# Substitutions at the interface between an antibody Fv and a DUF427 protein

The target was a DUF427 domain-containing protein. Its modelled binding site spanned several strands and adjoining loops, with a mixture of charged, aromatic and small side chains.

Target sequence: MTRQCLDKDIKIRPAKGRVHVMFDDAEIGSSLNALELDEPGAPLRIYLPREDVREDVLERSETRTTCPYKGEAHYYTLKTLTADGPDQVWYYPDPCPLVEPIRDHLAFWGDKIEYRYSEV

Starting antibody Fv: VH: QVQLQQSGPRLVRPSQTLSLTCAISGDSVSNKLSAWSWIRQSPSRGLEWLGRTYYNSKWENKYAVSVESRITVNPDTSRNQFTLQLNSVTPEDTALYYCAREYFKGDPPSYLDYWGQGTLVTVSS VL: QSALTQPASVSGSPGQSITISCTGTSSDEGAIIFVHWYQQHPDKAPKVLLYELSKRPSGVSSRFSGSKSGNTASLTISGLQAEDQADYHCQSLDDDYRPVFGGGTKLTVL

Predicted starting complex, target first:
Amino acid sequence: MTRQCLDKDIKIRPAKGRVHVMFDDAEIGSSLNALELDEPGAPLRIYLPREDVREDVLERSETRTTCPYKGEAHYYTLKTLTADGPDQVWYYPDPCPLVEPIRDHLAFWGDKIEYRYSEV
Amino acid sequence: QVQLQQSGPRLVRPSQTLSLTCAISGDSVSNKLSAWSWIRQSPSRGLEWLGRTYYNSKWENKYAVSVESRITVNPDTSRNQFTLQLNSVTPEDTALYYCAREYFKGDPPSYLDYWGQGTLVTVSS
Amino acid sequence: QSALTQPASVSGSPGQSITISCTGTSSDEGAIIFVHWYQQHPDKAPKVLLYELSKRPSGVSSRFSGSKSGNTASLTISGLQAEDQADYHCQSLDDDYRPVFGGGTKLTVL
Repeated sequence: MTRQCLDKDIKIRPAKGRVHVMFDDAEIGSSLNALELDEPGAPLRIYLPREDVREDVLERSETRTTCPYKGEAHYYTLKTLTADGPDQVWYYPDPCPLVEPIRDHLAFWGDKIEYRYSEV
Repeated sequence: QVQLQQSGPRLVRPSQTLSLTCAISGDSVSNKLSAWSWIRQSPSRGLEWLGRTYYNSKWENKYAVSVESRITVNPDTSRNQFTLQLNSVTPEDTALYYCAREYFKGDPPSYLDYWGQGTLVTVSS
Repeated sequence: QSALTQPASVSGSPGQSITISCTGTSSDEGAIIFVHWYQQHPDKAPKVLLYELSKRPSGVSSRFSGSKSGNTASLTISGLQAEDQADYHCQSLDDDYRPVFGGGTKLTVL
């Protein structure tokens, strides 16, 4: 472990129901196993298991960011027939222990990103 | 295009409350992609972020440690604006006050992409 | 002083390249997580110049570039022009995601 992981009161809990992720009004993912990540000082983030997201709309990005509480984030650019979303998807390939549950999950944030919820 | 227009008194007496308003056009104060912040600038301290309000299922606030006992930042959804109240001011609170939008992109978030025009507030008897 | 240290002033002649540094105090407390750069002309509000270290908003010249080495971020302005004379501020985040600014750098174009 070469990266320092600091403590923070981050809470991770299952989202209720089915979560749909929309980009430019197109569904790019849907999951019954989404997680809510509630981090002090940041907006609520919704993480979907990678397998529940359309792989064909994800283009790898070289963008990296480092969070001392969560680890190094890697990014995708969203590419659909109608729109591009540069760096609007991220994940932590080697998350800090505090946030281990978001391993293999993707988060979404951008001007054309919308979350919709449905009951099962 | 997002624009921020500030208003409020420019002279405040010591021990009183400084109150400023920032009106938003081109965005909503309740937009989840944004947080709404106050920053001040003085020759001795440079730029100093004071606090933010933002909507994340409920209204939340974060304040600079240096002023957290005296500051309140409130949204006003009906007028699409937000306010600063800074209690118990002293001459050391004399500064140029800005409102700004914090853009919540990426992880971790936040840079200040739109700024108001600035209001010079003097705290003096 | 803030946790981010900038030189108080720098100067250069038209056509030259100059670099403004922004250094955190340590890897634990003043660590550079993200760096944003703001340009502020006299009597004007700051305007975002670069975000997330090196990304340029629409309309910002490619003469402005950003980099990081260790706990120091650098803003480089190539092909210096008279209109580049301004104050430059770096900004990062503290451990609770509060914005933290450097002390600012006054750039003089000679």

All structures and binding outcomes were computational predictions, and none was measured experimentally. Residues are numbered sequentially along each chain, not by an antibody convention. Each candidate was made from, and compared with, the best design up to that point, called the parent sequence.

## The light-chain loops and neighbouring CDR-H3

The first candidate combined light-chain Phe34Met and Tyr97Leu, and predicted binding was essentially unchanged. In CDR-L1, methionine rested against target Thr65, which phenylalanine had only grazed. In CDR-L3, tyrosine had hydrogen-bonded to target Glu39 and lain against Glu39, Gly41, Ala42 and Tyr69, whereas leucine kept only the Gly41 and Ala42 contacts. Neither substitution was retained.

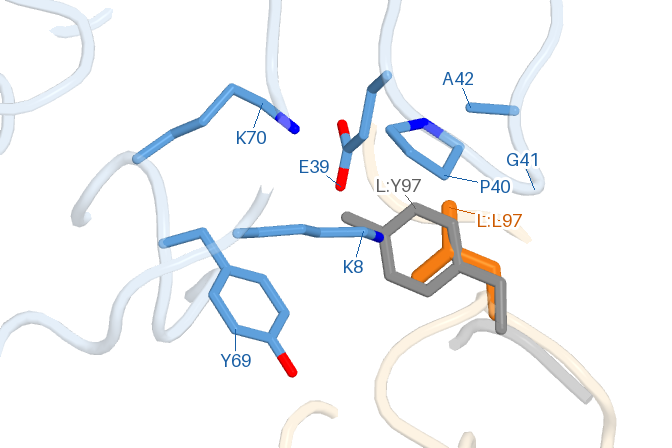
Light-chain Tyr97Leu near target Glu39, Gly41, Ala42 and Tyr69, with the old side chain in gray, the new one in orange and target residues in blue. Only one of the repeated predictions is pictured each time, with dashes for its possible hydrogen bonds; the text counts only contacts that most of the models share.

Light-chain Phe34Ala also left predicted binding about the same. Alanine lost the ring's marginal contact with target Thr65, suggesting that phenylalanine contributed little in this parent sequence.

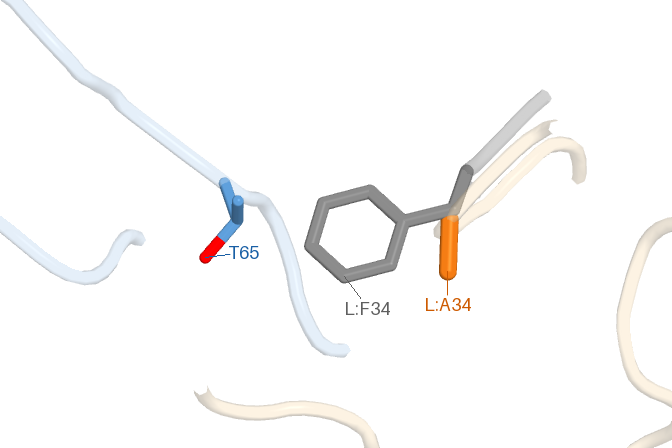
Light-chain Phe34Ala beside target Thr65.

Heavy-chain Lys105Phe, in CDR-H3, made no appreciable difference to predicted binding. Lysine had brushed target Pro86 and Trp109, while phenylalanine lay against target Asp87. A nonpolar ring is a poor partner for a carboxylate, which may explain why the closer contact brought no benefit.

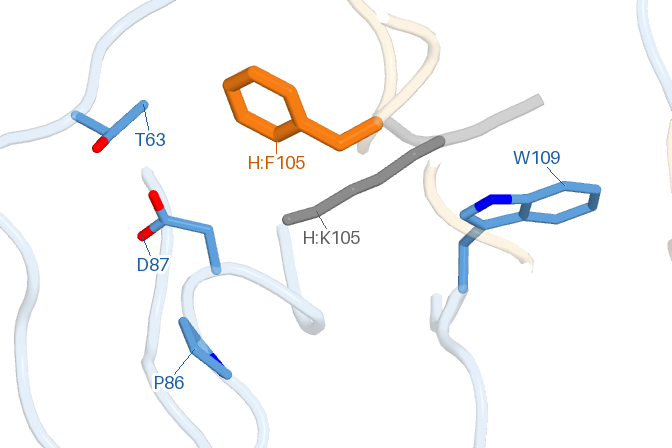
Heavy-chain Lys105Phe with target Pro86, Asp87 and Trp109.

With light-chain Tyr97Arg, predicted binding was again unchanged. Arginine preserved the packing against target Gly41 and Ala42 and formed a salt bridge with Glu39, but repulsion from nearby target Lys8 and Lys70 may have offset that attraction. The pose also shifted: light-chain Asp95 gained a hydrogen bond to target Tyr69, heavy-chain Pro108 met target Thr65, and heavy-chain Asp107 lost its backbone hydrogen bond to that threonine.

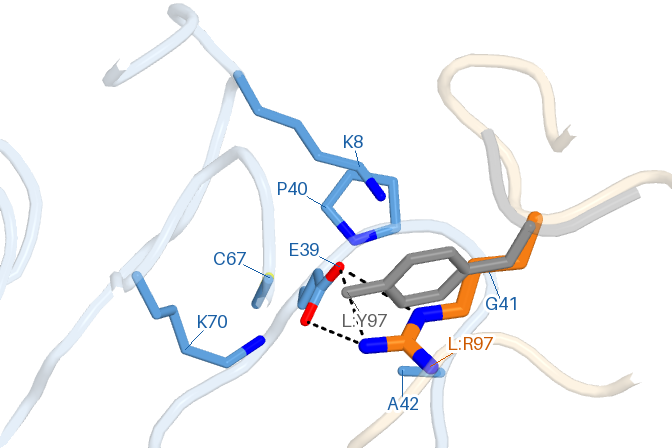
Light-chain Tyr97Arg among target Lys8, Glu39, Gly41, Ala42 and Lys70.

Light-chain Tyr97Gln reduced predicted binding. Glutamine still hydrogen-bonded to target Glu39 but gave up the ring's packing, and a new contact between heavy-chain Pro108 and target Thr65 did not compensate. Tyrosine, leucine and arginine had all covered target Gly41 and Ala42, so contact with these small loop residues probably mattered more than the hydrogen bond. The starting design remained the parent sequence.

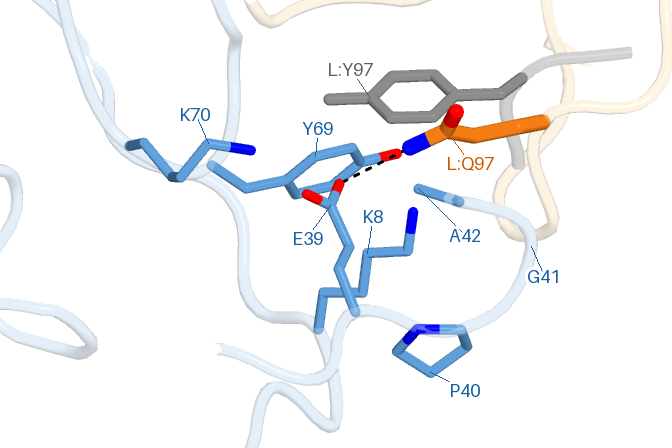
Light-chain Tyr97Gln with target Glu39, Gly41, Ala42 and Tyr69.

## CDR-H3, CDR-L2 and the target strands

Heavy-chain Asp107Gly greatly reduced predicted binding. This CDR-H3 aspartate had formed salt bridges with target Arg45 and Lys70, hydrogen-bonded to Tyr92 and rested against Trp90, while its backbone bonded to target Thr65 and Tyr75. The glycine candidate could not be placed reliably on the target, so its contacts were unknown. Removing the carboxylate plausibly deprived the loop of an anchor.

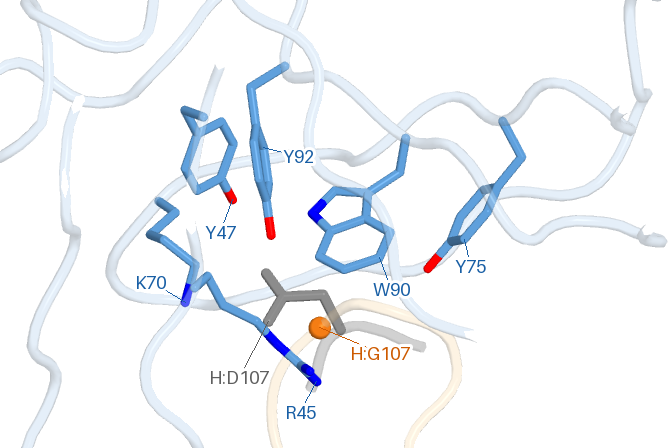
Heavy-chain Asp107Gly with target Arg45, Lys70, Trp90 and Tyr92.

Pairing heavy-chain Phe104Leu with light-chain Tyr97Arg reduced predicted binding. The CDR-H3 phenylalanine had packed against target Pro43 and Trp109 and made a backbone hydrogen bond to Trp109, whereas leucine scarcely reached either residue. Arginine made the same contacts as before. Because Tyr97Arg alone had been neutral, losing the aromatic ring at heavy-chain position 104 was the likelier cause.

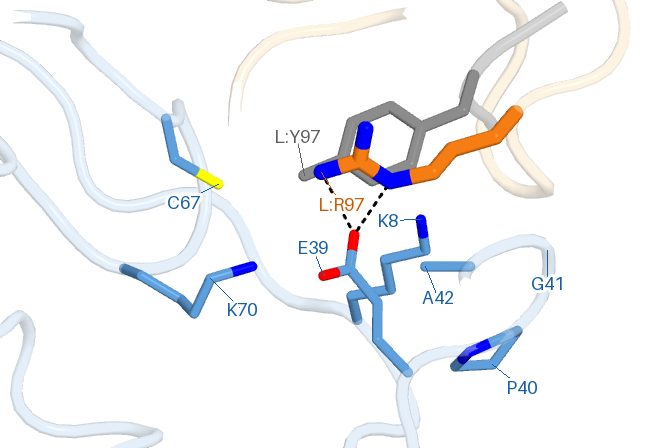
Light-chain Tyr97Arg in the paired candidate, with target Lys8, Glu39, Gly41, Ala42 and Lys70.

Light-chain Lys55Arg, in CDR-L2, left predicted binding at the level of the parent sequence. Lysine had formed a salt bridge with target Asp87, while arginine found no consistent partner. That salt bridge therefore appeared dispensable, as exposed charge pairs often are.

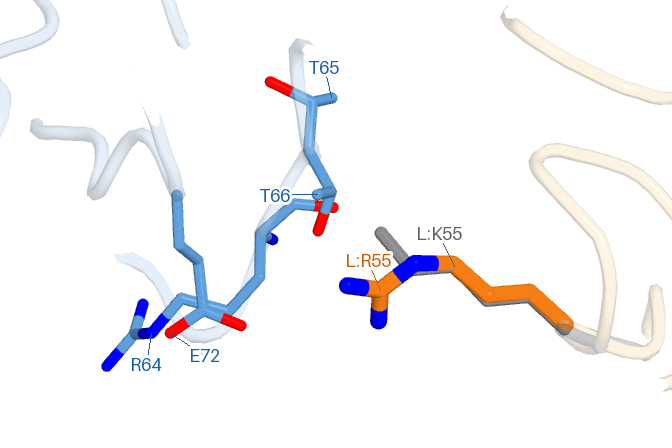
Light-chain Lys55Arg near target Arg64, Thr65, Thr66 and Glu72, with the old binder superposed on the new pose.

Heavy-chain Pro108Asn improved predicted binding. This CDR-H3 position exchanged packing against target Cys67 for packing against Thr65. The adjacent heavy-chain Asp107 lost its backbone hydrogen bond to target Thr65, but it also no longer sat close to the like-charged target Glu39. Releasing proline's backbone constraint may have let the aspartate settle more favorably, while the amide offered a polar partner for a threonine-bearing strand. This candidate became the parent sequence.

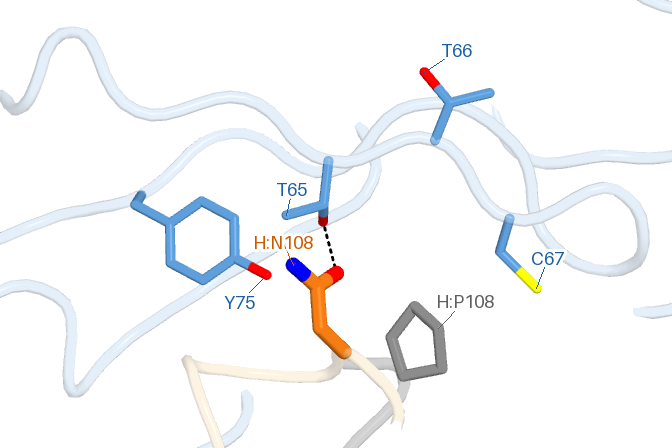
Heavy-chain Pro108Asn with target Thr65, Thr66, Cys67 and Tyr75.

When heavy-chain Asp107Leu was combined with light-chain Lys55Thr, predicted binding was sharply reduced, and no dependable model of the complex emerged. Leucine resembles aspartate in size but cannot form its salt bridges with target Arg45 and Lys70. Light-chain Lys55 had hydrogen-bonded to the backbone of target Arg64 in this parent sequence. The earlier glycine result pointed toward loss of the aspartate, although the two substitutions were not separated.

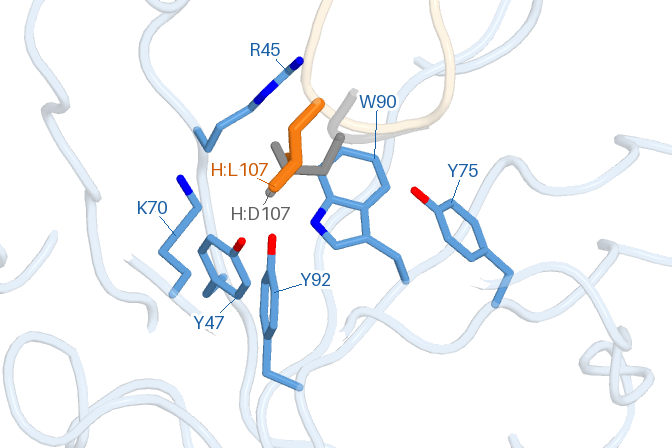
Heavy-chain Asp107Leu among target Arg45, Lys70, Tyr75, Trp90 and Tyr92.

## CDR-L1 and the heavy-chain loops

Light-chain Gly30Phe had no evident effect on predicted binding. The CDR-L1 glycine had lightly touched target Gln4 and Leu6, and phenylalanine made no lasting contact. The added ring apparently found no target surface to cover.

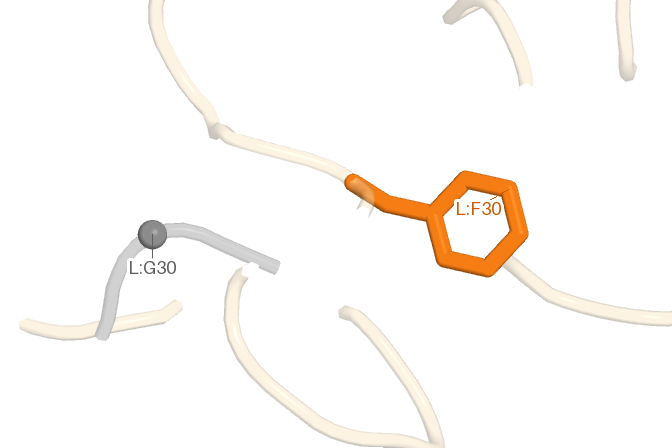
Light-chain Gly30Phe, with the old binder superposed on the new pose and no target residue near enough to be drawn.

Heavy-chain Lys105Arg together with light-chain Glu29Val left predicted binding unchanged. Lysine had grazed target Tyr75 and Asp87, and arginine similarly skimmed Thr63, Arg64, Thr65 and Tyr75. Valine lost glutamate's faint contact with target Gln4, and light-chain Phe34 no longer packed against target Cys67. Neither substituted position engaged the target firmly, and the parent sequence was kept.

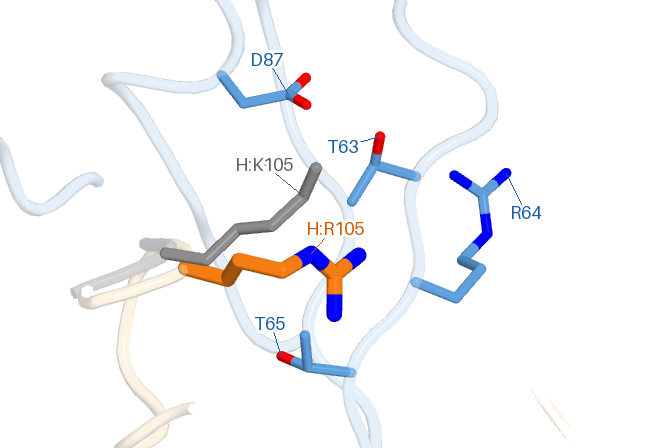
Heavy-chain Lys105Arg with target Thr63, Arg64, Thr65 and Asp87.

Heavy-chain Asp107His caused a large reduction in predicted binding. Histidine lay against target Lys70 and Trp90, but the salt bridges with Arg45 and Lys70 and the hydrogen bonds to Tyr75 and Tyr92 disappeared. Heavy-chain Asn108 also lost its packing against target Thr65. Together with the glycine and leucine candidates, this suggested that the basic pocket needed a negative charge and that merely filling it was insufficient.

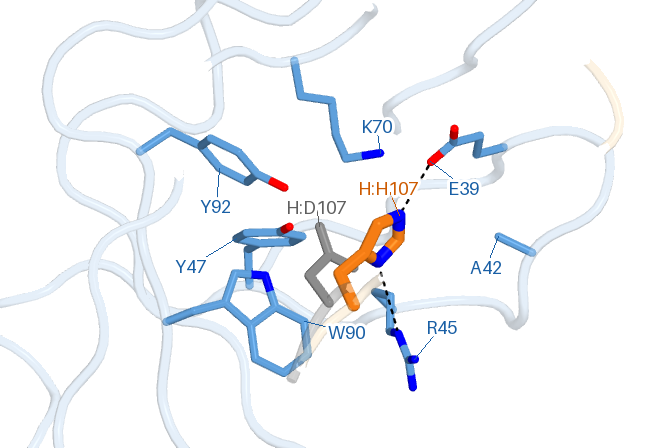
Heavy-chain Asp107His with target Arg45, Lys70, Trp90 and Tyr92.

The combination of heavy-chain Asn31Ser and light-chain Phe34Leu improved predicted binding. In CDR-H1, serine hydrogen-bonded to target Asp111, which asparagine had hardly reached, and neighbouring heavy-chain Lys32 gained packing and a backbone hydrogen bond with the same residue. In CDR-L1, phenylalanine had contacted target Cys67 and Pro68, and leucine kept only Pro68. The compact serine may have allowed a closer approach to the acidic loop while leucine still suited the proline ring, but neither substitution was examined alone. Both entered the parent sequence.

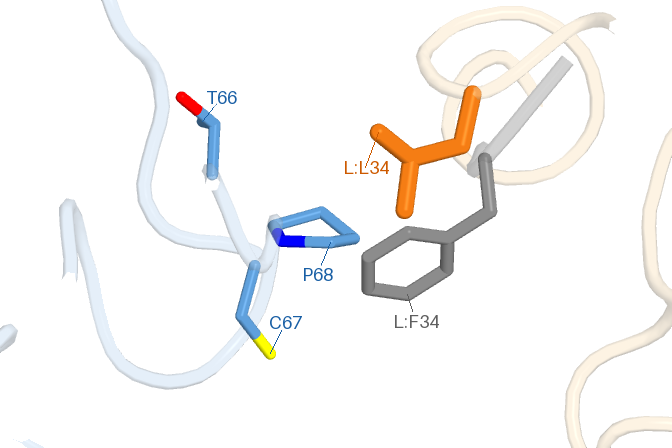
Light-chain Phe34Leu beside target Thr66, Cys67 and Pro68.

With light-chain Ile32Ser and Ile33Glu, predicted binding was reduced. Position 32 had no persistent target contact before or after. At position 33, isoleucine had packed against target Pro68, whereas glutamate only brushed Thr66. Loss of that nonpolar contact was a plausible cause, although serine could also have affected the shape of CDR-L1. Both isoleucines were kept.

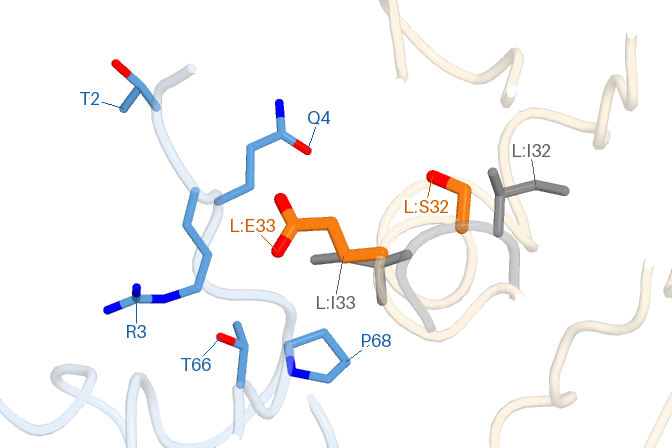
Light-chain Ile32Ser and Ile33Glu with target Thr2, Arg3, Gln4, Thr66 and Pro68.

Heavy-chain Tyr55Phe, in CDR-H2, left predicted binding about the same and was not retained. Tyrosine had made no stable contact and phenylalanine only grazed target Trp109, so the hydroxyl seemed to matter little.

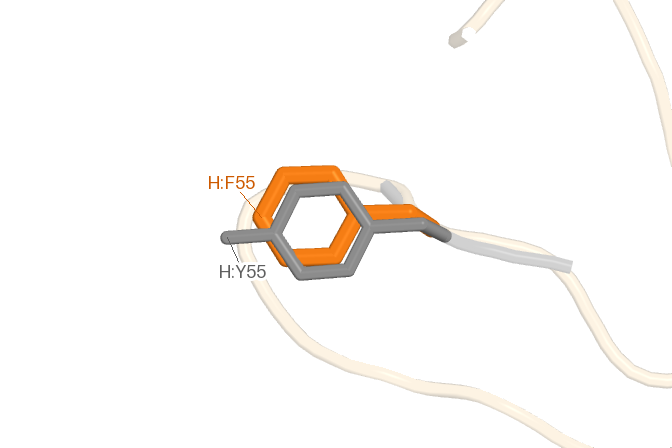
Heavy-chain Tyr55Phe, with no target residue near enough to be drawn.

## The interface as a whole

The best design carried heavy-chain Asn31Ser and Pro108Asn with light-chain Phe34Leu. Its predicted binding was greatly improved over the starting design, and its interface was modelled with moderate confidence.

Final antibody Fv: VH: QVQLQQSGPRLVRPSQTLSLTCAISGDSVSSKLSAWSWIRQSPSRGLEWLGRTYYNSKWENKYAVSVESRITVNPDTSRNQFTLQLNSVTPEDTALYYCAREYFKGDNPSYLDYWGQGTLVTVSS VL: QSALTQPASVSGSPGQSITISCTGTSSDEGAIILVHWYQQHPDKAPKVLLYELSKRPSGVSSRFSGSKSGNTASLTISGLQAEDQADYHCQSLDDDYRPVFGGGTKLTVL

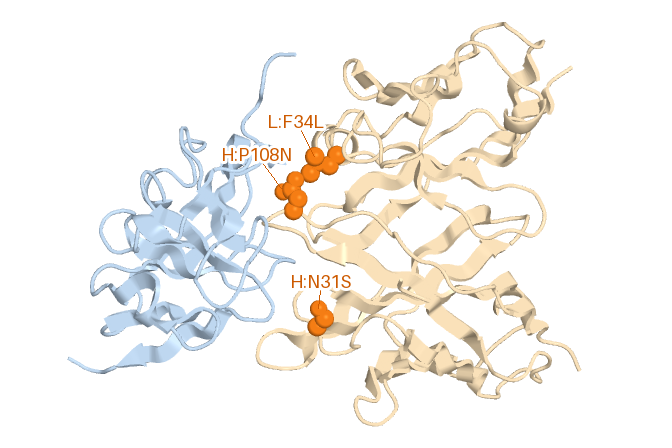
The whole final complex, with the target in pale blue, the binder in pale orange and side chains that differ from the start as orange spheres.

Above all, the predictions favored aspartate at heavy-chain position 107, paired with target Arg45 and Lys70 and supported by Trp90 and Tyr92. Beside it, they preferred asparagine to proline at position 108, which in the final model lay against target Thr65 and hydrogen-bonded to the Thr66 backbone. A small hydrogen-bond donor at heavy-chain position 31, facing target Asp111, was favored jointly with leucine at light-chain position 34. The models also supported a nonpolar side chain at light-chain position 33 against target Pro68, and one at light-chain position 97 able to cover target Gly41 and Ala42.

The predictions argued against removing the heavy-chain Asp107 carboxylate or trading light-chain packing for polar side chains that left those surfaces uncovered. Heavy-chain Phe104 was probably best kept aromatic, although it was not among the final model's firm contacts. Adding bulk or exchanging lysine for arginine at loosely engaged positions offered no predicted advantage.